# A nanobody on the helices of a bacterial antitoxin

The surface we are looking at is mostly helical. It belongs to a bacterial antitoxin, and it mixes exposed leucines, alanines and methionine with acidic side chains. Covering it is a nanobody of 125 residues.

The target: MDAISYSTARANLANTMNRVCEDHEPLIITRNGQQSVVMLSLEDFTALEETAYLLRNPANAKRLLAAMEQLGAGHGVERKLVE

The starting nanobody: QVQLVETGGGLVQAGGSLRLSCAASGRTPIIDIMAWFRQAPGTEREFVALINFFGQTLYADSVKGRFVISRDNDKNMAYLQMNSLKSEDTAIYYCGAPLIRRNKNGRLPLLGSYWGQGTQVTVSS

The predicted pose of the binder on its target:
């Protein structure tokens, strides 16, 4: 995961947000002597939450695992999960 | 494109422990799910454990209580701590990551899966 300083993010905030949202690549923002944060798009965060919610259902988890077992490397099939 | 590399395999006596590592590299957007599968000769690849971005885990019944999956999101790493190993655990262990495109319709479209080359685990009696 890429990282930039607080000063760089502050000076270029709009461009930093556009980069994160358009490229779908999260970014660590570091500060001297302070805790770091991760910036990611709201769209990407919402997608992570939706996947986590769907996996709480054992039927959805089973279907994902079966799809992975069948696909091997590089074969994609869109698969609808049940709630 | 995501590249996955497994390390930590080897030969161990029954009752022993091993820790497997999976490194994701290349152009890597957020990797939501990292999973371990295994395959013994003459069998199908079977699920072992998975962990998502938030640390939610799932285990195959055959390994529950003996194996622990963890991850480090900053490093795009996943780990499989294997304890109390049995001869039945002998297999090639593969790290996998599903390629998921999301939409708001409650679907989880699986576009593909990335797999590593595998690492051999051999448990001797």
């Amino acid at each position: 995961m890429d990282a930039i300083s607080y000063s760089t993010a502050r000076a270029n905030l709009a461009n930093t947000m556009n980069r994160v949202c358009e490229d779908h690549e999260p970014l660590i923002i570091t500060r001297n002597g302070q805790q770091s944060v991760v910036m990611l798009s709201l769209e990407d965060f919402t997608a992570l939450e939706e996947t986590a919610y769907l996996l709480r259902n054992p039927a959805n988890a089973k279907r994902l695992l079966a799809a992975m077992e069948q696909l091997g490397a590089g074969h994609g099939v869109e698969r609808k999960l049940v709630e | 494109q995501v590249q996955l590399v497994e390390t930590g395999g080897g030969l161990v006596q029954a009752g022993g422990s091993l820790r497997l590592s999976c490194a994701a590299s290349g152009r890597t957007p957020i990797i939501d799910i990292m999973a371990w599968f295994r395959q013994a000769p003459g069998t199908e690849r079977e699920f072992v454990a998975l962990i998502n971005f938030f640390g939610q885990t799932l285990y195959a019944d055959s390994v529950k209580g003996r194996f622990v999956i963890s991850r480090d999101n900053d490093k795009n790493m996943a780990y499989l701590q294997m304890n109390s190993l049995k001869s039945e655990d002998t297999a090639i262990y593969y790290c996998g990551a599903p390629l998921i495109r999301r939409n708001k319709n409650g679907r989880l479209p699986l576009l593909g899966s990335y797999w590593g080359q595998g690492t051999q685990v051999t448990v001797s009696s």

Every structure here is a model, and every verdict on whether binding rises, falls or holds comes from computation rather than experiment. Numbering runs sequentially along each chain, not by an antibody scheme.

At the start, the binder's CDR1 and CDR2 loops lie around target L48, while CDR3 and the framework meet the helix carrying target M68 and L71. Each mutant makes two swaps in the running best, so we can seldom credit either alone.

## CDR3 and the target's tail

We begin with R107E+L111Q. Binder R107 forms a salt bridge with target E78, and L111 has no steady partner. Predicted binding is about the same. Neither new side chain holds a contact, which suggests the bridge is worth little. We keep the starting design.

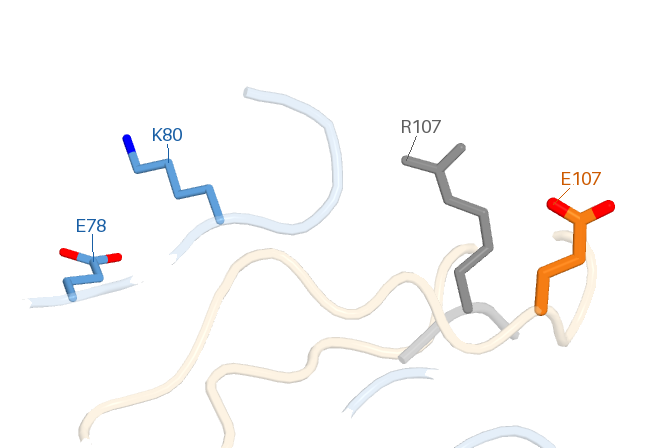
R107E near target E78 and K80, with the old side chain gray, the new one orange and target residues blue. The close-ups each come from a single predicted structure, whose polar contacts are dashed; some don't hold up in repeat predictions, and the text doesn't count them.

Next is I100R+P109A. Binder I100 makes no lasting contact, and P109 only grazes target E78. This mutant is predicted to bind better and becomes the running best. R100 hydrogen-bonds to target T51, while A109 has no steady contact. In CDR1, P29 now meets target H24 and I33 meets T51. Arginine's long reach may help, though removing proline could also let the loop settle differently.

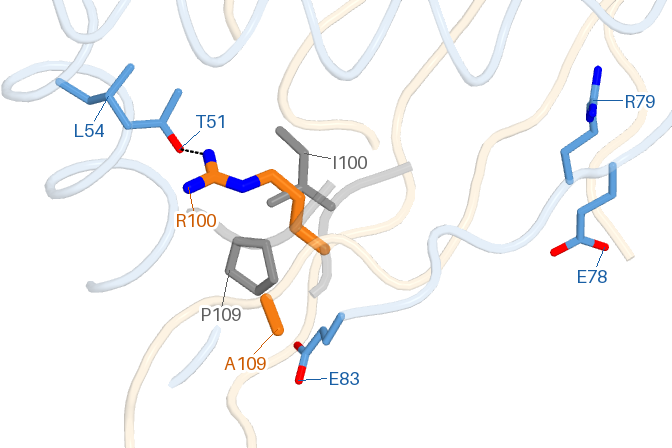
I100R and P109A with target T51, L54, E78, R79 and E83.

## The two helices

In F54L+S113I, the binder's phenylalanine starts against target L48 and E49, and its serine brushes L71. The ranking is essentially unchanged, so neither swap is kept. Binder L54 holds only L48, while I113 gains target M68 and L71. A loss on one helix may offset a gain on the other.

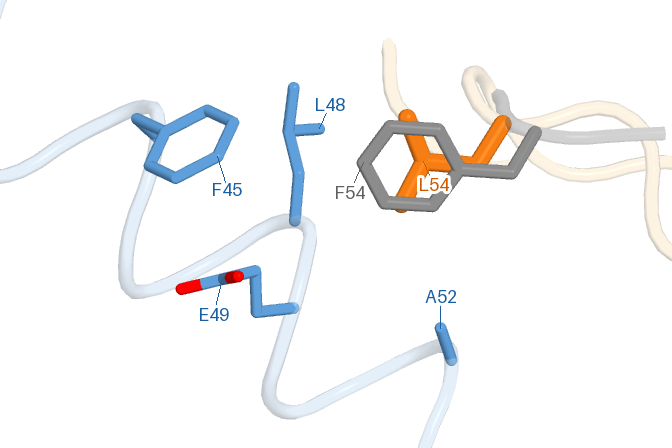
F54L with target F45, L48, E49 and A52.

Now take R102K+L111F. Binder R102 lies against target E43, hydrogen-bonds to T46 and forms a salt bridge with E50; L111 skims R79 and K80. Predicted binding is weaker. K102 keeps only the E43 contact, and F111 rests on target E78. Lysine preserves the charge but probably cannot span the same partners as arginine's broad guanidinium group.

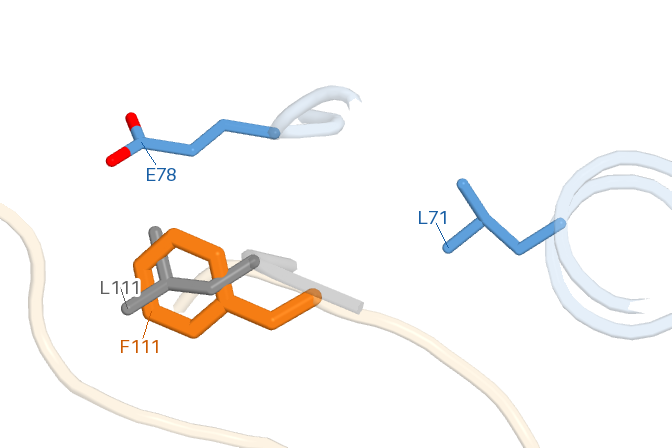
L111F with target L71 and E78.

I30L+L110M changes both sides of the site. Binder I30 sits against target P26, D44 and L48, with a backbone hydrogen bond to H24; L110 touches A67, L71 and L81. The pair is predicted to stabilize the complex, and we carry it forward alongside I100R+P109A. L30 keeps the same partners. M110 trades target L81 for M68, and binder I33 picks up target L64. Flexible methionine plausibly fits this hydrophobic face more closely, although L30 may contribute.

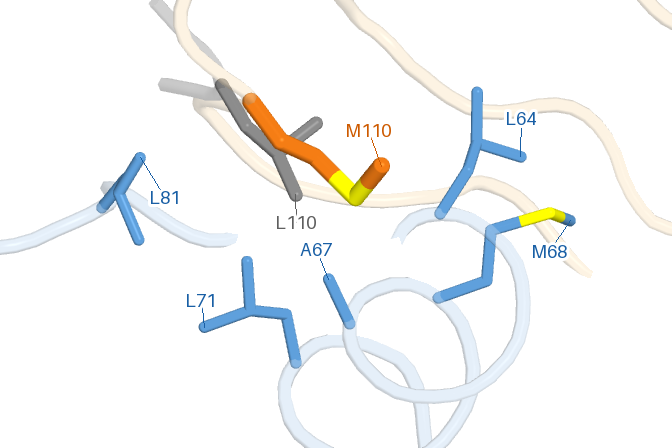
L110M with target L64, A67, M68, L71 and L81.

Consider N103D+S113G. Binder N103 has no steady partner, while S113 now rests on target M68 and hydrogen-bonds to the backbone of M68 and G72. The mutant ranks lower. Neither new residue holds the target, and binder W115 loses M68, though F37 gains it. Removing the serine side chain likely loosens this corner.

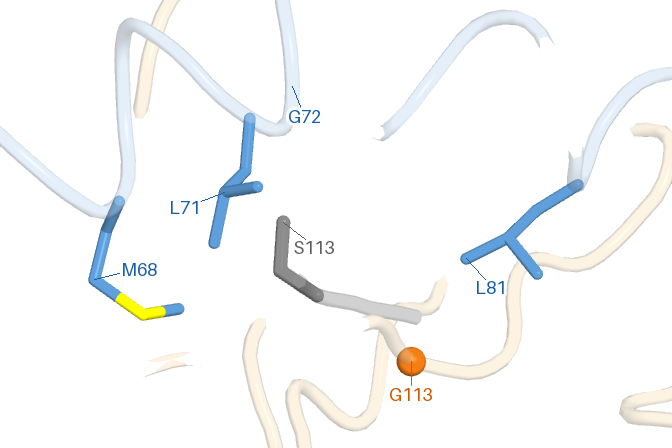
S113G with target M68, L71, G72 and L81.

## The acidic rim and its neighbours

With A97K+R102Y, we change an alanine that just reaches target M68, and the arginine spanning E43, T46 and E50. This is predicted to bind worse. Binder K97 still only grazes M68. Y102 touches target E43 and A47 and hydrogen-bonds to E50 and the A47 backbone, but the salt bridge is gone. Neutral contacts may be a poor substitute here, or the added lysine may fit badly.

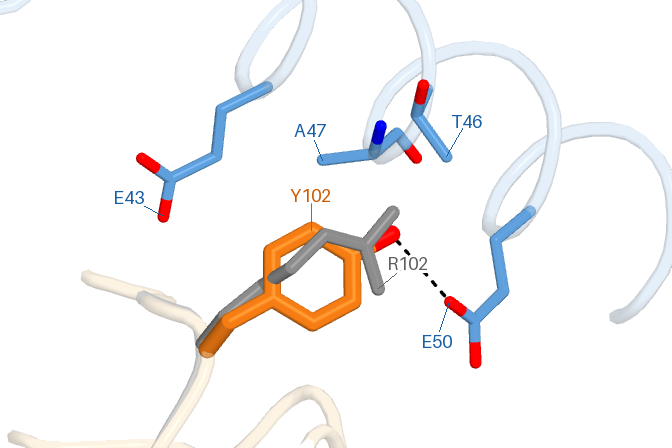
R102Y with target E43, T46, A47 and E50.

Over in CDR1 comes P29F+D32N. Binder P29 leans on target H24; D32 touches L48 and T51 and hydrogen-bonds to the latter. Predicted binding is far weaker. No reliable pose emerges, so there are no contacts to explain it. Losing proline's rigidity or aspartate's charge might disturb the loop.

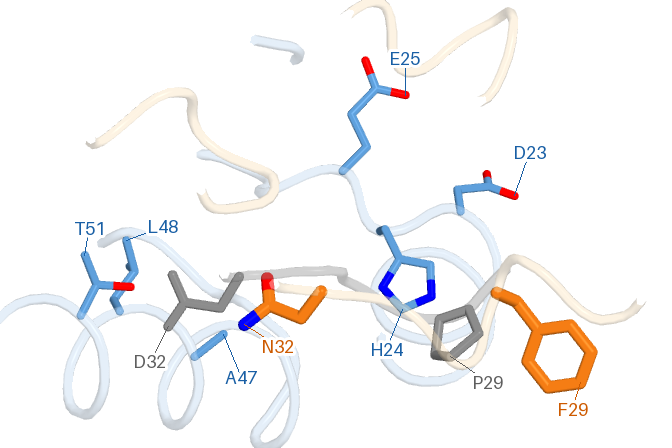
P29F and D32N with target D23, H24, E25, A47, L48 and T51.

F54Y+M110Y puts tyrosine on both helices. Binder F54 covers target L48, E49 and A52, and M110 covers A67, M68 and L71. The swaps are predicted to destabilize the complex. Y54 keeps its partners and adds a hydrogen bond to E49. Y110, however, loses A67 and M68, lying on L71 and L81 instead, and binder S113 and W115 also lose contacts with M68. The rigid ring at 110 is the likelier problem.

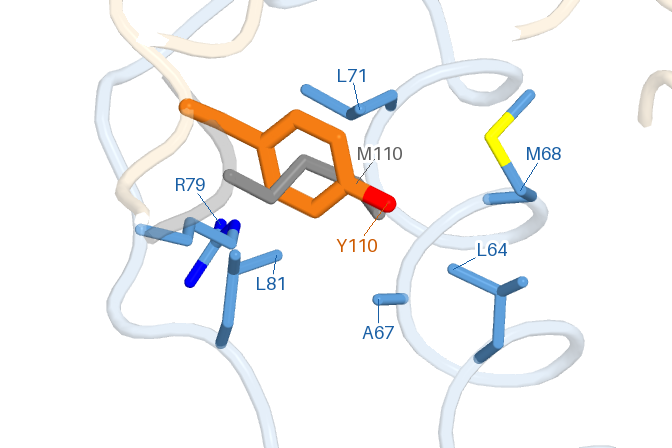
M110Y with target L64, A67, M68, L71, R79 and L81.

In R27L+L108M, binder R27 has a salt bridge to target E25 but sits near the positive R19, and L108 rests on A47 and E50. This mutant ranks below the running best. L27 scarcely reaches target D2 and E25, M108 keeps only A47, and binder R102 loses its bond to T46. Any relief from repulsion seems outweighed by these losses.

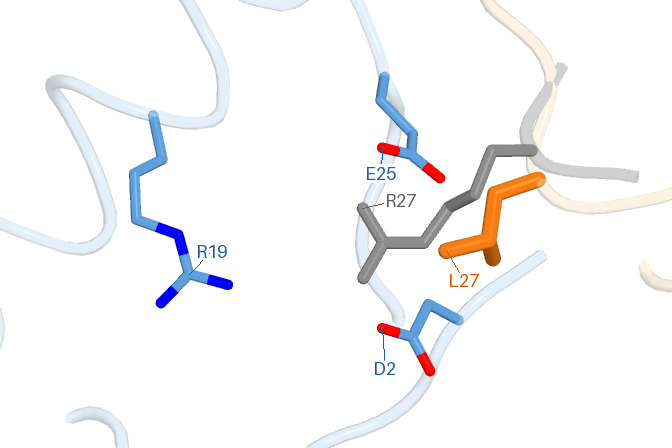
R27L with target D2, R19 and E25.

## Around target T51 and M68

For N52M+Y114N, binder N52 starts against target L55, and Y114 has no regular contact. Predicted binding holds steady, and the running best stays. M52 spreads over target T51, A52 and L55, while N114 remains unengaged. But binder D32 loses its hold on L48 and T51, perhaps cancelling the gain.

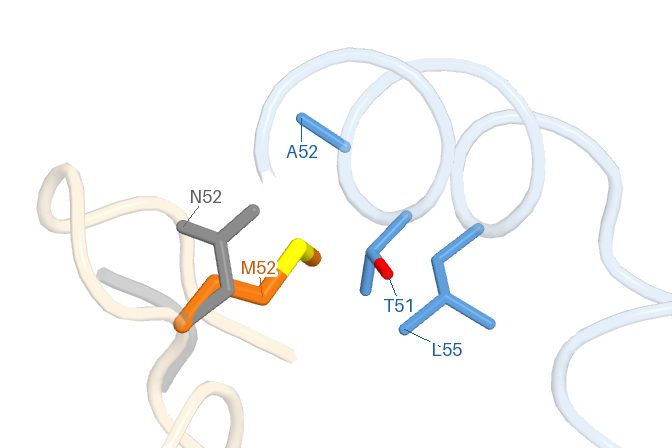
N52M with target T51, A52 and L55.

N103D+S113L returns to the uninvolved asparagine and the serine bonded to the backbone of target M68 and G72. It ranks about level and is not kept. Binder D103 brushes target V82, and L113 lies against L71. Because N103D also accompanied S113G, the difference points to position 113: hydrophobic packing can apparently replace serine's hydrogen bonds, whereas glycine offers neither.

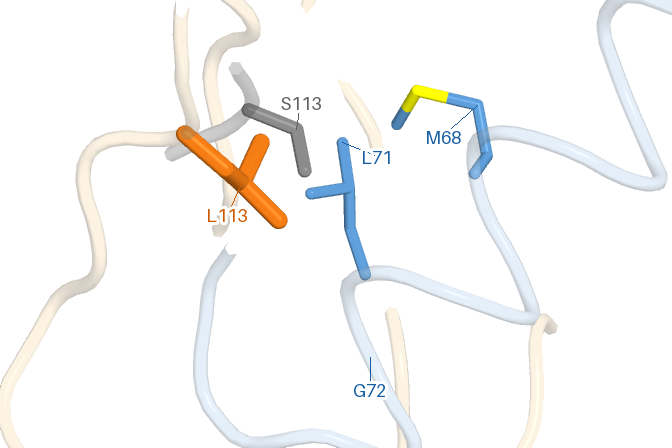
S113L with target M68, L71 and G72.

Then we have L30F+I33K. Binder L30 nestles among target P26, D44 and L48, and I33 touches T51 and L64. The mutant is predicted to bind much worse. F30 keeps its contacts and adds target L40; K33 hydrogen-bonds to T51 but loses L64, and the whole binder shifts. A bulky ring, or a charge on a hydrophobic patch, could force that move.

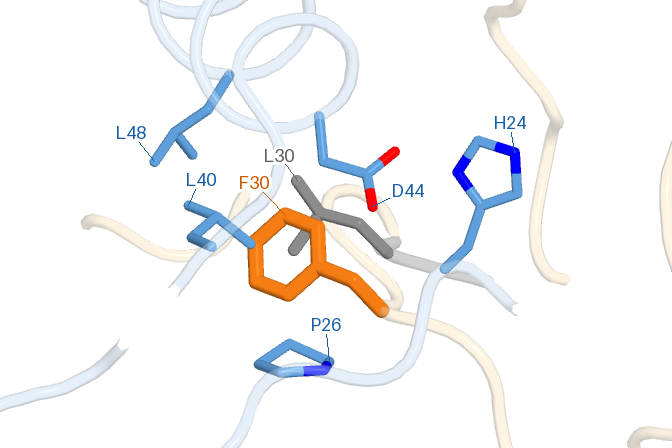
L30F with target H24, P26, L40, D44 and L48.

## Charged residues along the central helix

In Q56E+R102K, binder Q56 touches target A52 and hydrogen-bonds to its backbone, while R102 holds E43, T46 and E50. The ranking drops sharply. E56 forms a salt bridge with target R56, and K102 forms one with E43, but their bonds to A52, T46 and E50 disappear. Exposed salt bridges compete with water and may not repay what is lost.

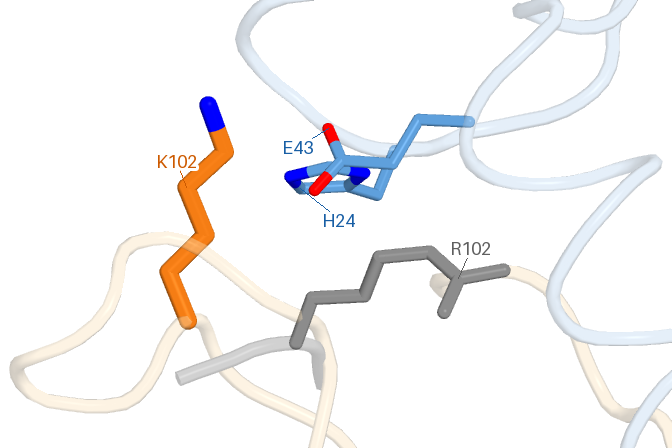
R102K with target H24 and E43, the old binder laid onto the new pose.

R27M+R102G replaces the binder arginines paired with target E25 and E50. Predicted binding is much weaker. M27 still touches E25 without a salt bridge, and G102 hardly reaches E43. Like the earlier swaps at both positions, this suggests that the acidic rim favors arginine.

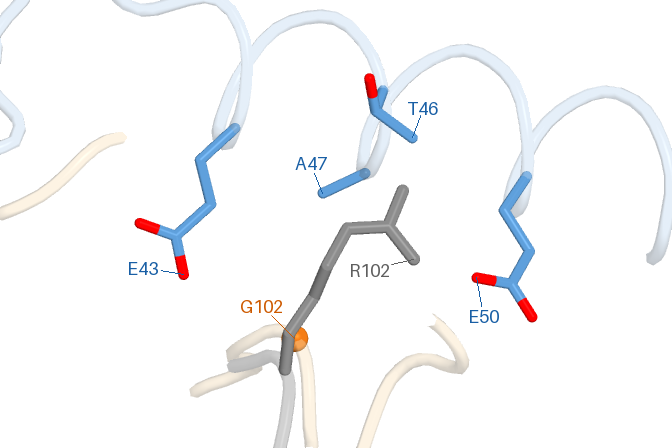
R102G with target E43, T46, A47 and E50.

Now F54D+L99R. Binder F54 lies across target L48, E49 and A52, and L99 has no stable contact. The pair is predicted to destabilize the complex greatly. D54 holds nothing, R99 forms a salt bridge with target D44, and the pose moves. Aspartate probably suits this spot poorly, giving up hydrophobic cover and bringing negative charge toward E49.

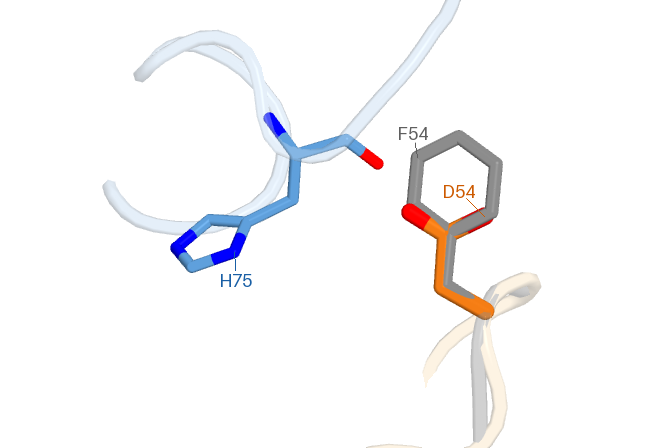
F54D with target H75, the old binder laid onto the new pose.

F54R+A109F changes that same phenylalanine on target L48, E49 and A52, along with an alanine that grazes L81. It ranks far lower. Binder R54 pairs with target E49 but gives up L48 and A52, and F109 rests on E78. Even a complementary charge seems unable to replace hydrophobic packing, though the bulk at 109 may share the blame.

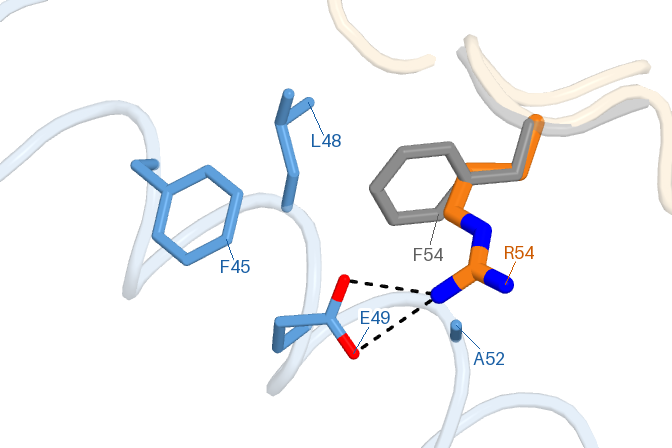
F54R with target F45, L48, E49 and A52.

## The whole interface

The best design overall carries I30L+I100R+P109A+L110M. It is predicted to bind far better than the start, with a confidently modelled interface.

Its sequence: QVQLVETGGGLVQAGGSLRLSCAASGRTPLIDIMAWFRQAPGTEREFVALINFFGQTLYADSVKGRFVISRDNDKNMAYLQMNSLKSEDTAIYYCGAPLRRRNKNGRLAMLGSYWGQGTQVTVSS

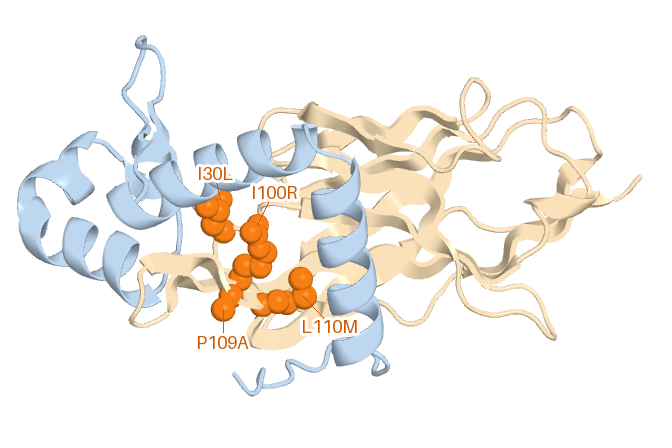
The final complex, with the target pale blue, the binder pale orange and side chains that differ from the start as orange spheres.

So what does this target want? The predictions favor hydrophobic cover on both helices. Around target L48, that means leucine at binder position 30 and a nonpolar residue at 54, phenylalanine or perhaps leucine. Toward L64, M68 and L71, it means isoleucine at 33 and flexible methionine at 110, supported by framework W115. Position 113 needs a side chain that either hydrogen-bonds or packs.

On the polar surface, they favor arginine: binder R27 for target E25, R100 for T51, and R102 for E43, T46 and E50. Binder P29, D32 and Q56 are best left alone.

They disfavor charges at 33 or 54, rings at 30 or 110, glycine at 113, and any tested replacement for R102, even lysine. Since the swaps come in pairs, each warning is an inference. Still, the pattern recurs: a new salt bridge does not improve predicted binding when it comes at the cost of established packing or hydrogen bonds.